# Minibinder variants against a Rhodospirillales response regulatory domain

The target was a response regulatory domain-containing protein from Rhodospirillales.

Target sequence: MVIDDERTVLQALNLLLEMWGYRVVTAESEGEAVDRLSIAGETPHAILADYRLREGRTGVQAIDRIRAESGAEVPGVIITGDTSTEGLRDARARGLTVLQKPVLPPHLQAVLTKVLREQPAGTA

Starting binder sequence: GKYRYEIYTVTFKSEKEFLLYLKIMLVLLFNIPFEEFKDKNAYDILMKNFKREKKKGFKYGPGVYLDKLELKDNTVTMTFRKEQ

All structures and changes in binding were computed, with none measured experimentally.

## The binder's first helix and neighbouring strands

The binder swaps Leu28Phe + Glu35Leu sharply lowered predicted affinity relative to the starting parent sequence. Leu28, in the binder's first helix, had packed against target Ala12 and Leu13, whereas the loop residue Glu35 had no steady contact. The mutant could not be placed reliably on the target. A rigid aromatic ring may have fitted poorly in the space used by leucine, although the swap at position 35 could also have contributed.

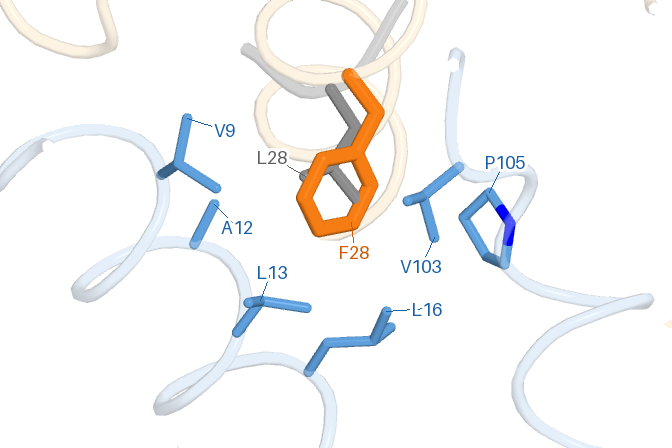
Binder Leu28Phe is shown with the old side chain in gray, the new one in orange, and target Ala12, Leu13 and Val103 in blue. Here and below, any dashes link polar atoms that lie close in one sampled model; only those that persist from model to model count as bonds in the text.

Tyr8Thr + Met25Arg + Leu28Trp was predicted to diminish binding greatly. In the parent sequence, Tyr8 on the first strand had rested on target Pro106, Met25 on target Pro105, and Leu28 on target Ala12 and Leu13. No dependable complex emerged for the mutant. Shrinking one side chain, charging another and enlarging a third could each have disturbed this nonpolar packing.

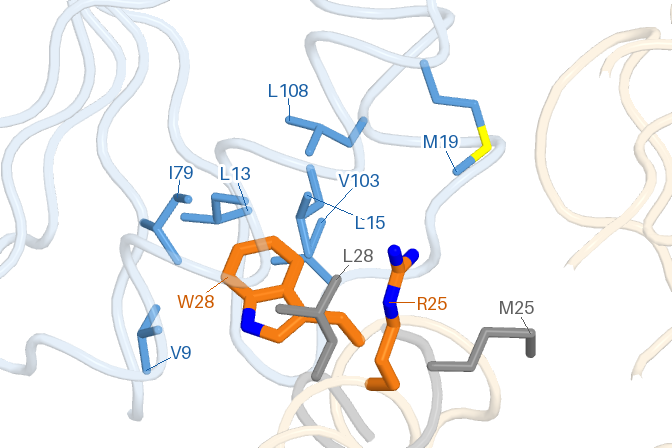
Binder Met25Arg + Leu28Trp is shown with target Val9, Leu13, Met19 and Val103.

With Glu17Met + Leu28Ile + Met78Lys, predicted affinity fell steeply. Binder Glu17 had only grazed target Met19, but Leu28 had lain against target Ala12 and Leu13, and Met78, on the third strand, against target Pro106. The mutant's position on the target was uncertain. A charge beside the proline ring and altered branching at position 28 were both plausible causes.

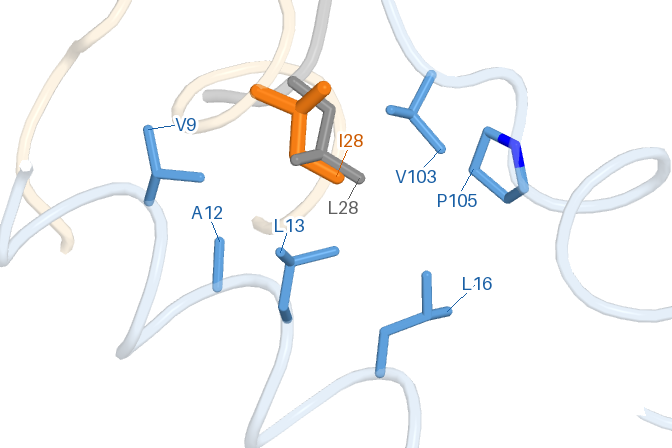
Binder Leu28Ile appears beside target Ala12, Leu13 and Leu16.

Tyr8Ile + Leu28Ile made the modelled interaction much weaker. Both swaps kept hydrophobic side chains where the binder had met target Pro106, Ala12 and Leu13, yet no reliable binding arrangement was found. Shape therefore seemed to matter in addition to hydrophobicity. Isoleucine branches closer to the backbone than leucine and lacks the flat ring of tyrosine, but neither difference was tested alone.

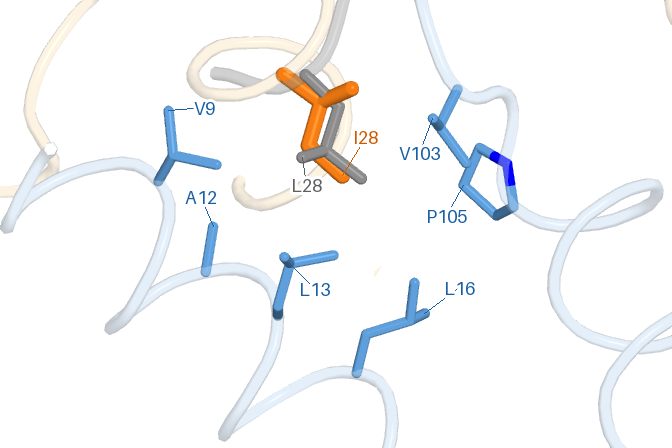
Binder Leu28Ile is drawn with target Val9, Ala12, Leu13 and Pro105.

## Contacts along the target's helices

Phe34Tyr left predicted affinity about the same, and the parent sequence was retained. Phe34, in a binder loop, had packed against target Gln11, Ala12 and Leu15, whereas tyrosine formed a hydrogen bond to Gln11. Elsewhere, binder Leu28 gained contact with target Val103, and binder Leu20 lost contact with target Met19. The new interactions appeared roughly to offset the lost packing.

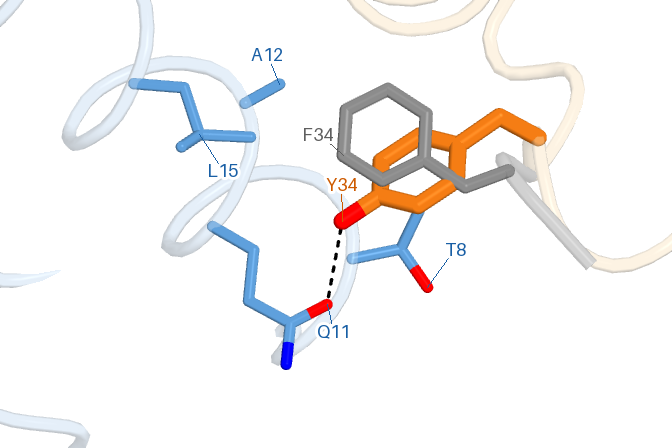
Binder Phe34Tyr is shown with target Thr8, Gln11, Ala12 and Leu15.

Ile24Leu was expected to reduce affinity. Both isomers, projecting from the binder's first helix, lay against target Ala12, Leu15 and Leu16, so the contacts did not explain the loss. Because this swap was made alone, it suggested that the shape of isoleucine better matched this nonpolar helical surface.

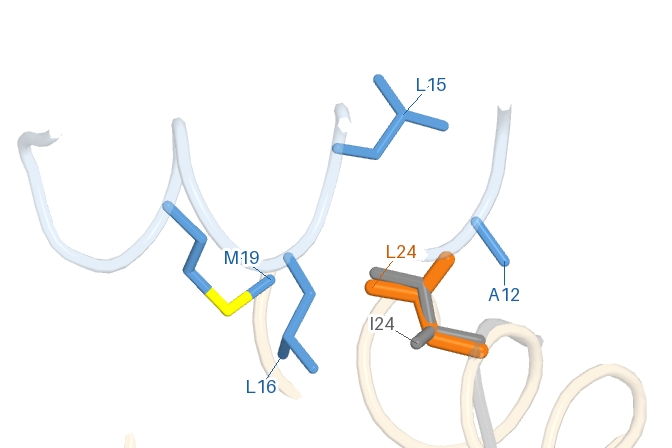
Binder Ile24Leu appears with target Ala12, Leu15, Leu16 and Met19.

For Leu46Ile + Met78Gln, predicted affinity was lower. Position 46, in the binder's second helix, made no lasting target contact with either side chain. Binder Gln78 still lay against target Pro106, as methionine had. A polar amide may have been a poorer partner for the proline ring, though an effect of Ile46 on the binder's own fold could not be excluded.

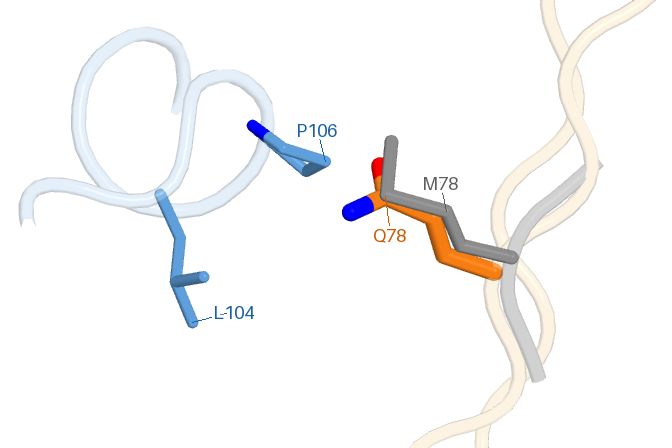
Binder Met78Gln is drawn beside target Leu104 and Pro106.

Ile24Leu + Val27Ser weakened the modelled interaction. The binder shifted, with Leu24 meeting target Ala12 and Leu13 where isoleucine had met Ala12, Leu15 and Leu16. Binder Val27 had covered target Thr8, Val9 and Ala12, whereas serine hydrogen-bonded to target Lys101. Binder Leu28 left target Ala12, reached target Ile79 and formed a backbone hydrogen bond with target Val103, while binder Leu20 and Tyr21 came away from target Met19. The new polar contacts apparently did not compensate for the original packing. Since Ile24Leu was unfavourable alone, the cost of serine remained unclear.

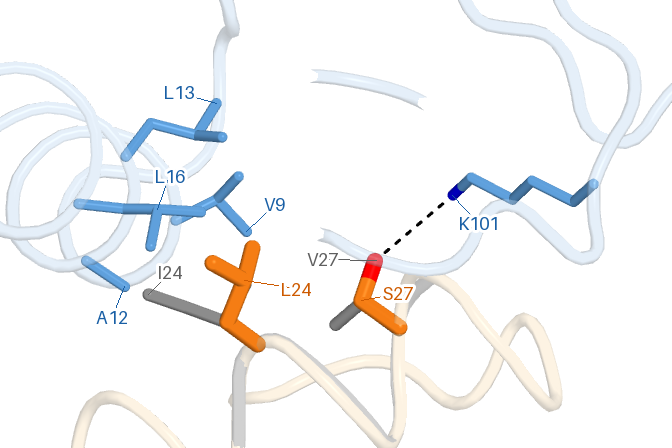
Binder Ile24Leu + Val27Ser is shown with target Ala12, Leu13 and Lys101, with the old binder laid onto the new pose.

Leu20Tyr was predicted to diminish binding. Leu20, in the binder's first helix, had packed against target Met19, but tyrosine made only glancing contact with it. The larger, flatter side chain probably settled less easily against the methionine.

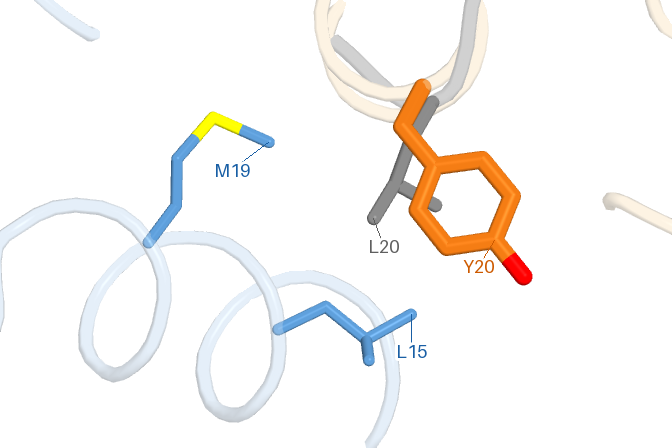
Binder Leu20Tyr appears beside target Leu15 and Met19.

After Ile24His + Leu29Thr, predicted affinity was far lower. Binder Ile24 had covered target Ala12, Leu15 and Leu16, while binder Leu29 had reached Leu104 in a target loop. The mutant had no well-defined placement. Both swaps put more polar groups opposite hydrocarbon side chains, which offer no hydrogen bonds to replace those lost with water, and either could have been responsible.

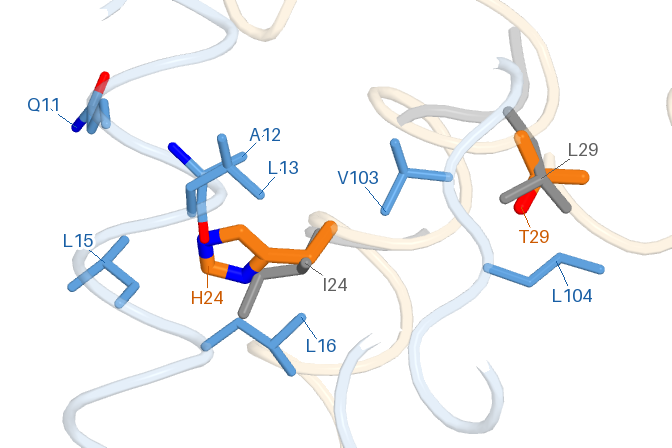
Binder Ile24His + Leu29Thr is laid onto the earlier design's pose, with target Ala12, Leu15, Leu16 and Leu104.

## The binder's loops and first helix

Leu28Lys + Tyr60Arg was expected to reduce affinity severely. Binder Tyr60, in a loop, had packed against target Pro102, Leu104 and His107 and hydrogen-bonded to His107 and the Leu104 backbone. The mutant's contacts could not be assigned with confidence. Losing those interactions, or bringing a lysine charge to target Ala12 and Leu13, might have accounted for the result.

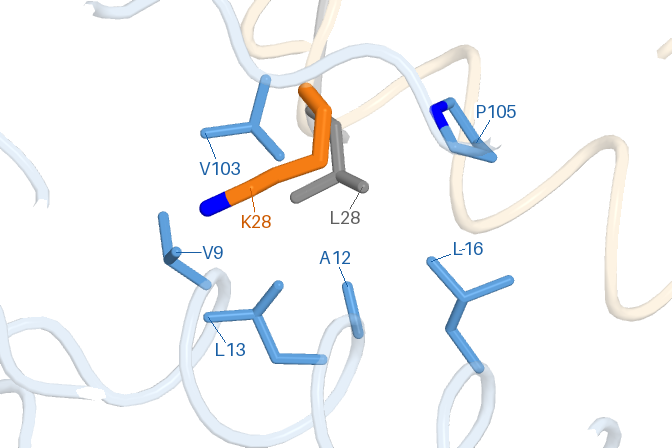
Binder Leu28Lys is superimposed on the earlier design's pose, with target Ala12, Leu13 and Val103.

With Tyr60Val, predicted affinity rose, and this mutant became the parent sequence. Valine kept the packing against target Pro102 and Leu104 but gave up the hydrogen bonds and the packing against target His107, which binder Phe80 now contacted. The smaller residue may have let the neighbouring strand settle against the target. The tyrosine's hydrogen bonds were dispensable in the model, perhaps because they offered little advantage over bonds to water.

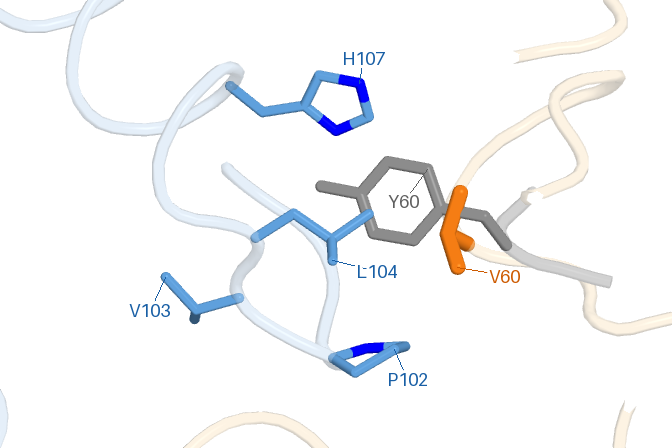
Binder Tyr60Val is shown with target Pro102, Val103, Leu104 and His107.

Leu29Met + Asn31Gly + Pro62Glu produced no appreciable change in predicted binding and was not carried forward. Binder Met29 packed against target Leu104 as leucine had, suggesting that another long nonpolar side chain could serve there. In the binder's loops, Gly31 lost the hydrogen bond from asparagine to target Glu6, and position 62 only brushed target Gln100 before and after. That hydrogen bond seemed to add little, unless the swaps had offsetting effects.

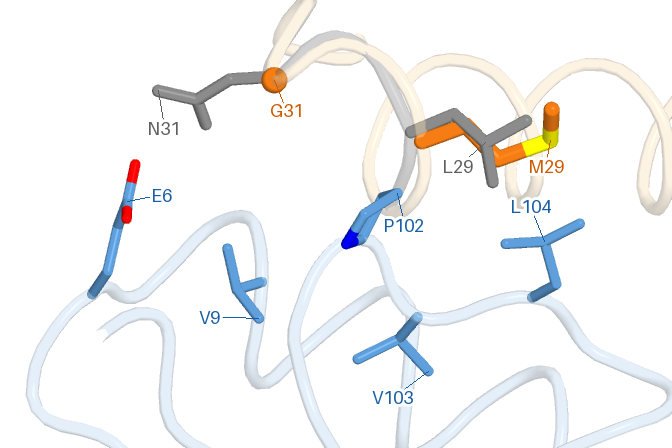
Binder Leu29Met + Asn31Gly is drawn with target Glu6, Val9 and Leu104.

Phe12His + Leu29Arg caused a large fall in predicted affinity. The binder loop residue Phe12 had lain against target Met19, and binder Leu29 against target Leu104. Modelling gave no trustworthy complex for the mutant. Unlike methionine, arginine would bring a charge to Leu104, while histidine would make the Met19 contact more polar, and the two possible penalties could not be separated.

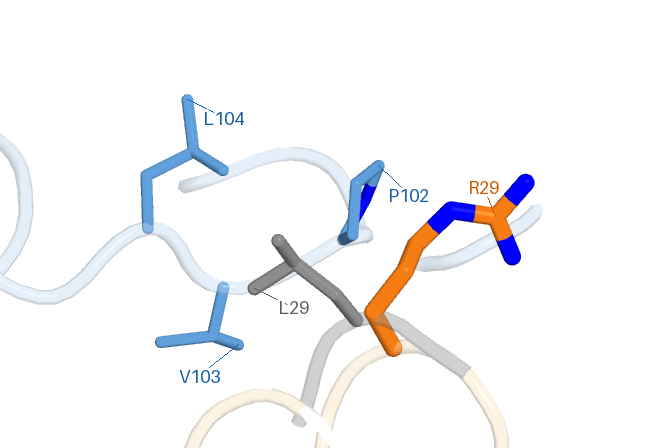
Binder Leu29Arg appears with target Pro102, Val103 and Leu104.

The single swap Tyr21Ile left the modelled interaction far weaker. From the binder's first helix, Tyr21 had spanned target Leu16, Met19 and Pro105, linking two separate helical segments. With isoleucine, the binder no longer adopted a convincing position. The shorter, branched side chain probably could not bridge that distance.

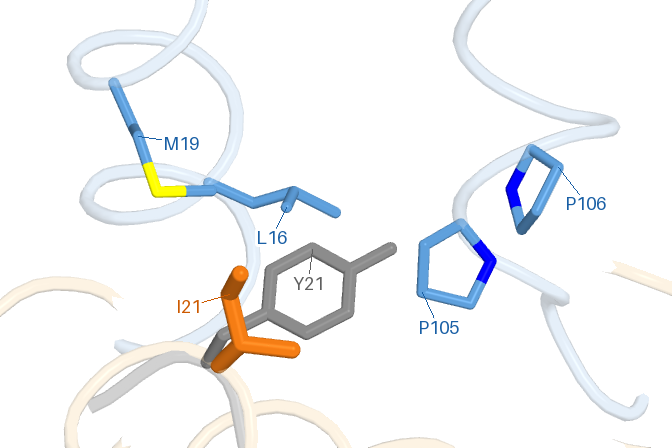
Binder Tyr21Ile is shown among target Leu16, Met19, Pro105 and Pro106.

## The binder's strands and the region around target Leu104

Lys2Ser + Met78Phe + Phe80Val was predicted to boost binding, and all three swaps entered the parent sequence. On the binder's third strand, Phe78 reached target Leu104 as well as Pro106, the partner of methionine. Binder Phe80 had packed against target Leu104, Pro106 and His107, whereas valine only skimmed Leu104 and His107. Binder position 2 had no steady contact in either form.

The surrounding packing also changed. Binder Tyr8, Phe58 and Leu66 gained contacts with target His107, Pro102 and Leu104, respectively. Binder Met25 lost its packing against target Pro105, as did binder Val60 against target Pro102 and Leu104. Moving the aromatic bulk along the strand may have seated the sheet better, but no individual swap could be credited.

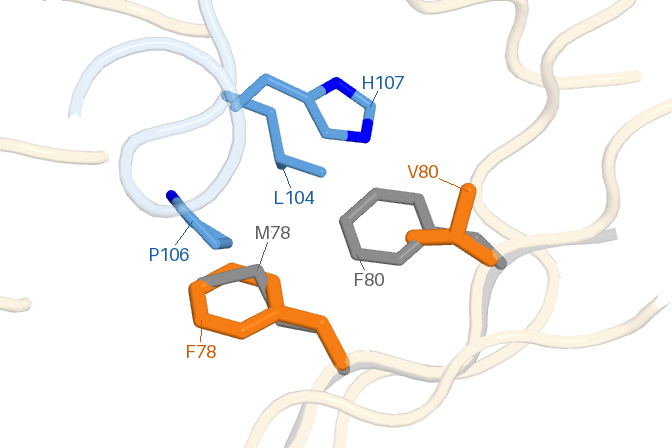
Binder Met78Phe + Phe80Val is drawn with target Leu104, Pro106 and His107.

With Leu66Tyr, predicted affinity fell sharply. On the binder's second strand, tyrosine preserved the contact with target Leu104 and added a hydrogen bond to the backbone of target Pro102. Binder Val60 regained target Pro102, but binder Leu29, Phe58 and Phe78 lost their packing against target Leu104, Pro102 and Pro106, respectively. The larger ring seemed to displace its neighbours at a cost that the hydrogen bond did not repay.

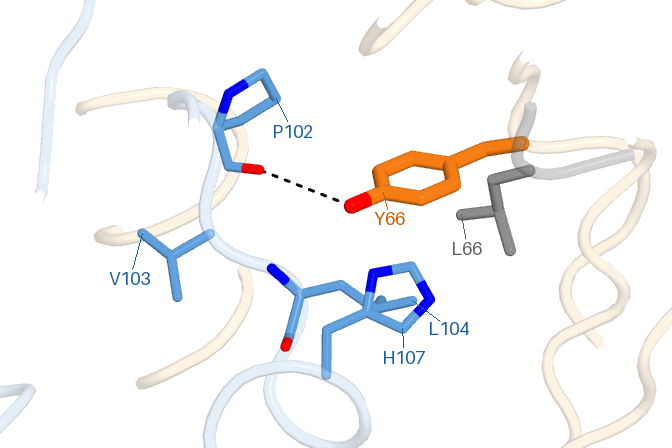
Binder Leu66Tyr appears beside target Pro102, Val103, Leu104 and His107.

Leu29Ser + Val60Glu was expected to reduce affinity greatly. Binder Ser29 exchanged packing against target Leu104 for a hydrogen bond to the target Val103 backbone. Where valine had made only light contact, binder Glu60 packed against target Leu104 and His107 and hydrogen-bonded to His107 and the Leu104 backbone. Among other changes, binder Leu28 gained a backbone hydrogen bond with target Val103, while binder Phe78 lost target Leu104 and binder Phe34 lost target Leu15. Stripping water from the new polar groups and losing nonpolar cover on Leu104 probably outweighed the added bonds.

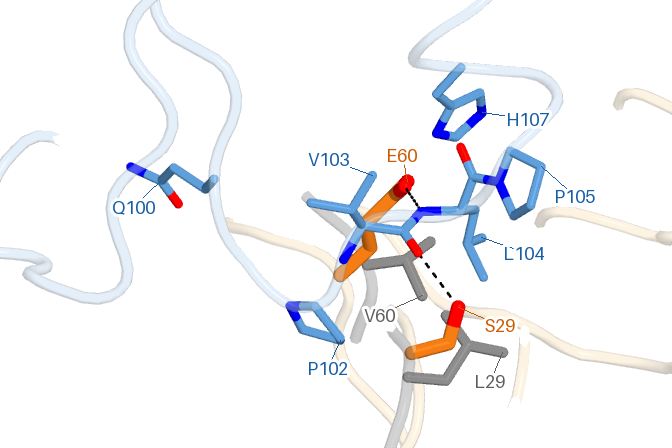
Binder Leu29Ser + Val60Glu is shown with target Val103, Leu104 and His107.

For Lys38Ser + Lys82Glu, predicted affinity was higher, and both swaps were kept. Binder position 38, in a loop, had no persistent target contact before or after. Lys82, on the binder's third strand, had grazed target His107, whereas glutamate made no steady contact. The contacts did not explain the gain, although the binder's reduced positive charge may have played a part.

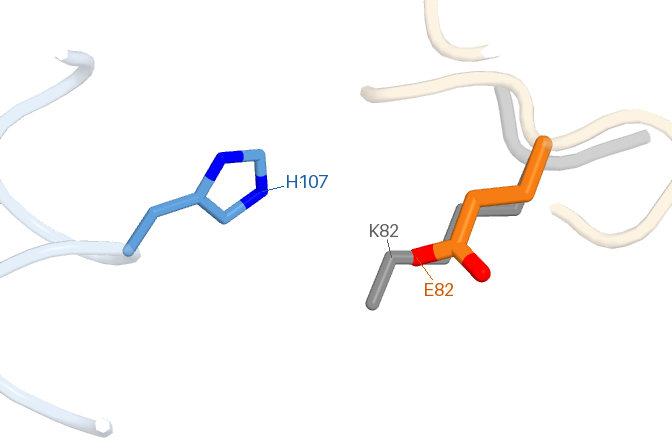
Binder Lys82Glu is drawn with target His107.

## The complete interface

The best design overall carried Lys2Ser + Lys38Ser + Tyr60Val + Met78Phe + Phe80Val + Lys82Glu. Its predicted affinity was far higher than that of the starting binder, and its interface was modelled with confidence.

Final binder sequence: GSYRYEIYTVTFKSEKEFLLYLKIMLVLLFNIPFEEFSDKNAYDILMKNFKREKKKGFKVGPGVYLDKLELKDNTVTFTVREEQ

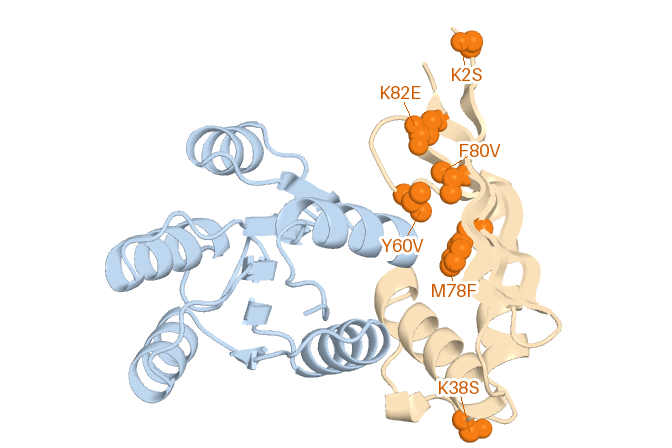
The whole final complex is shown with the target in pale blue, the binder in pale orange, and side chains that differ from the start as orange spheres.

The predictions favoured a closely fitted, largely nonpolar surface covering two regions of the target. Against the helical stretch from target Thr8 to Met19, they favoured aliphatic side chains at binder Leu20, Ile24, Val27 and Leu28, flanked by aromatic residues at 12 and 34, with binder Tyr21 bridging to target Pro105. Single swaps supported leucine at 20, tyrosine at 21 and isoleucine at 24, while position 34 accepted phenylalanine or tyrosine. Every mutant that replaced Leu28 had much lower predicted affinity, although each also carried other swaps.

Around target Pro102 to His107, the predictions favoured leucine or methionine at binder position 29, leucine at 66, and aromatic rings at 8, 58 and 78, together with the smaller valine at 60 and 80. The preferences at 78 and 80 were seen only in combination, as was the benefit of replacing the peripheral lysines at 38 and 82.

The changes to avoid, according to the models, were charged or polar side chains at the main packing positions, tyrosine in place of binder Leu20 or Leu66, and hydrogen bonds gained at the expense of nonpolar packing around target Leu104.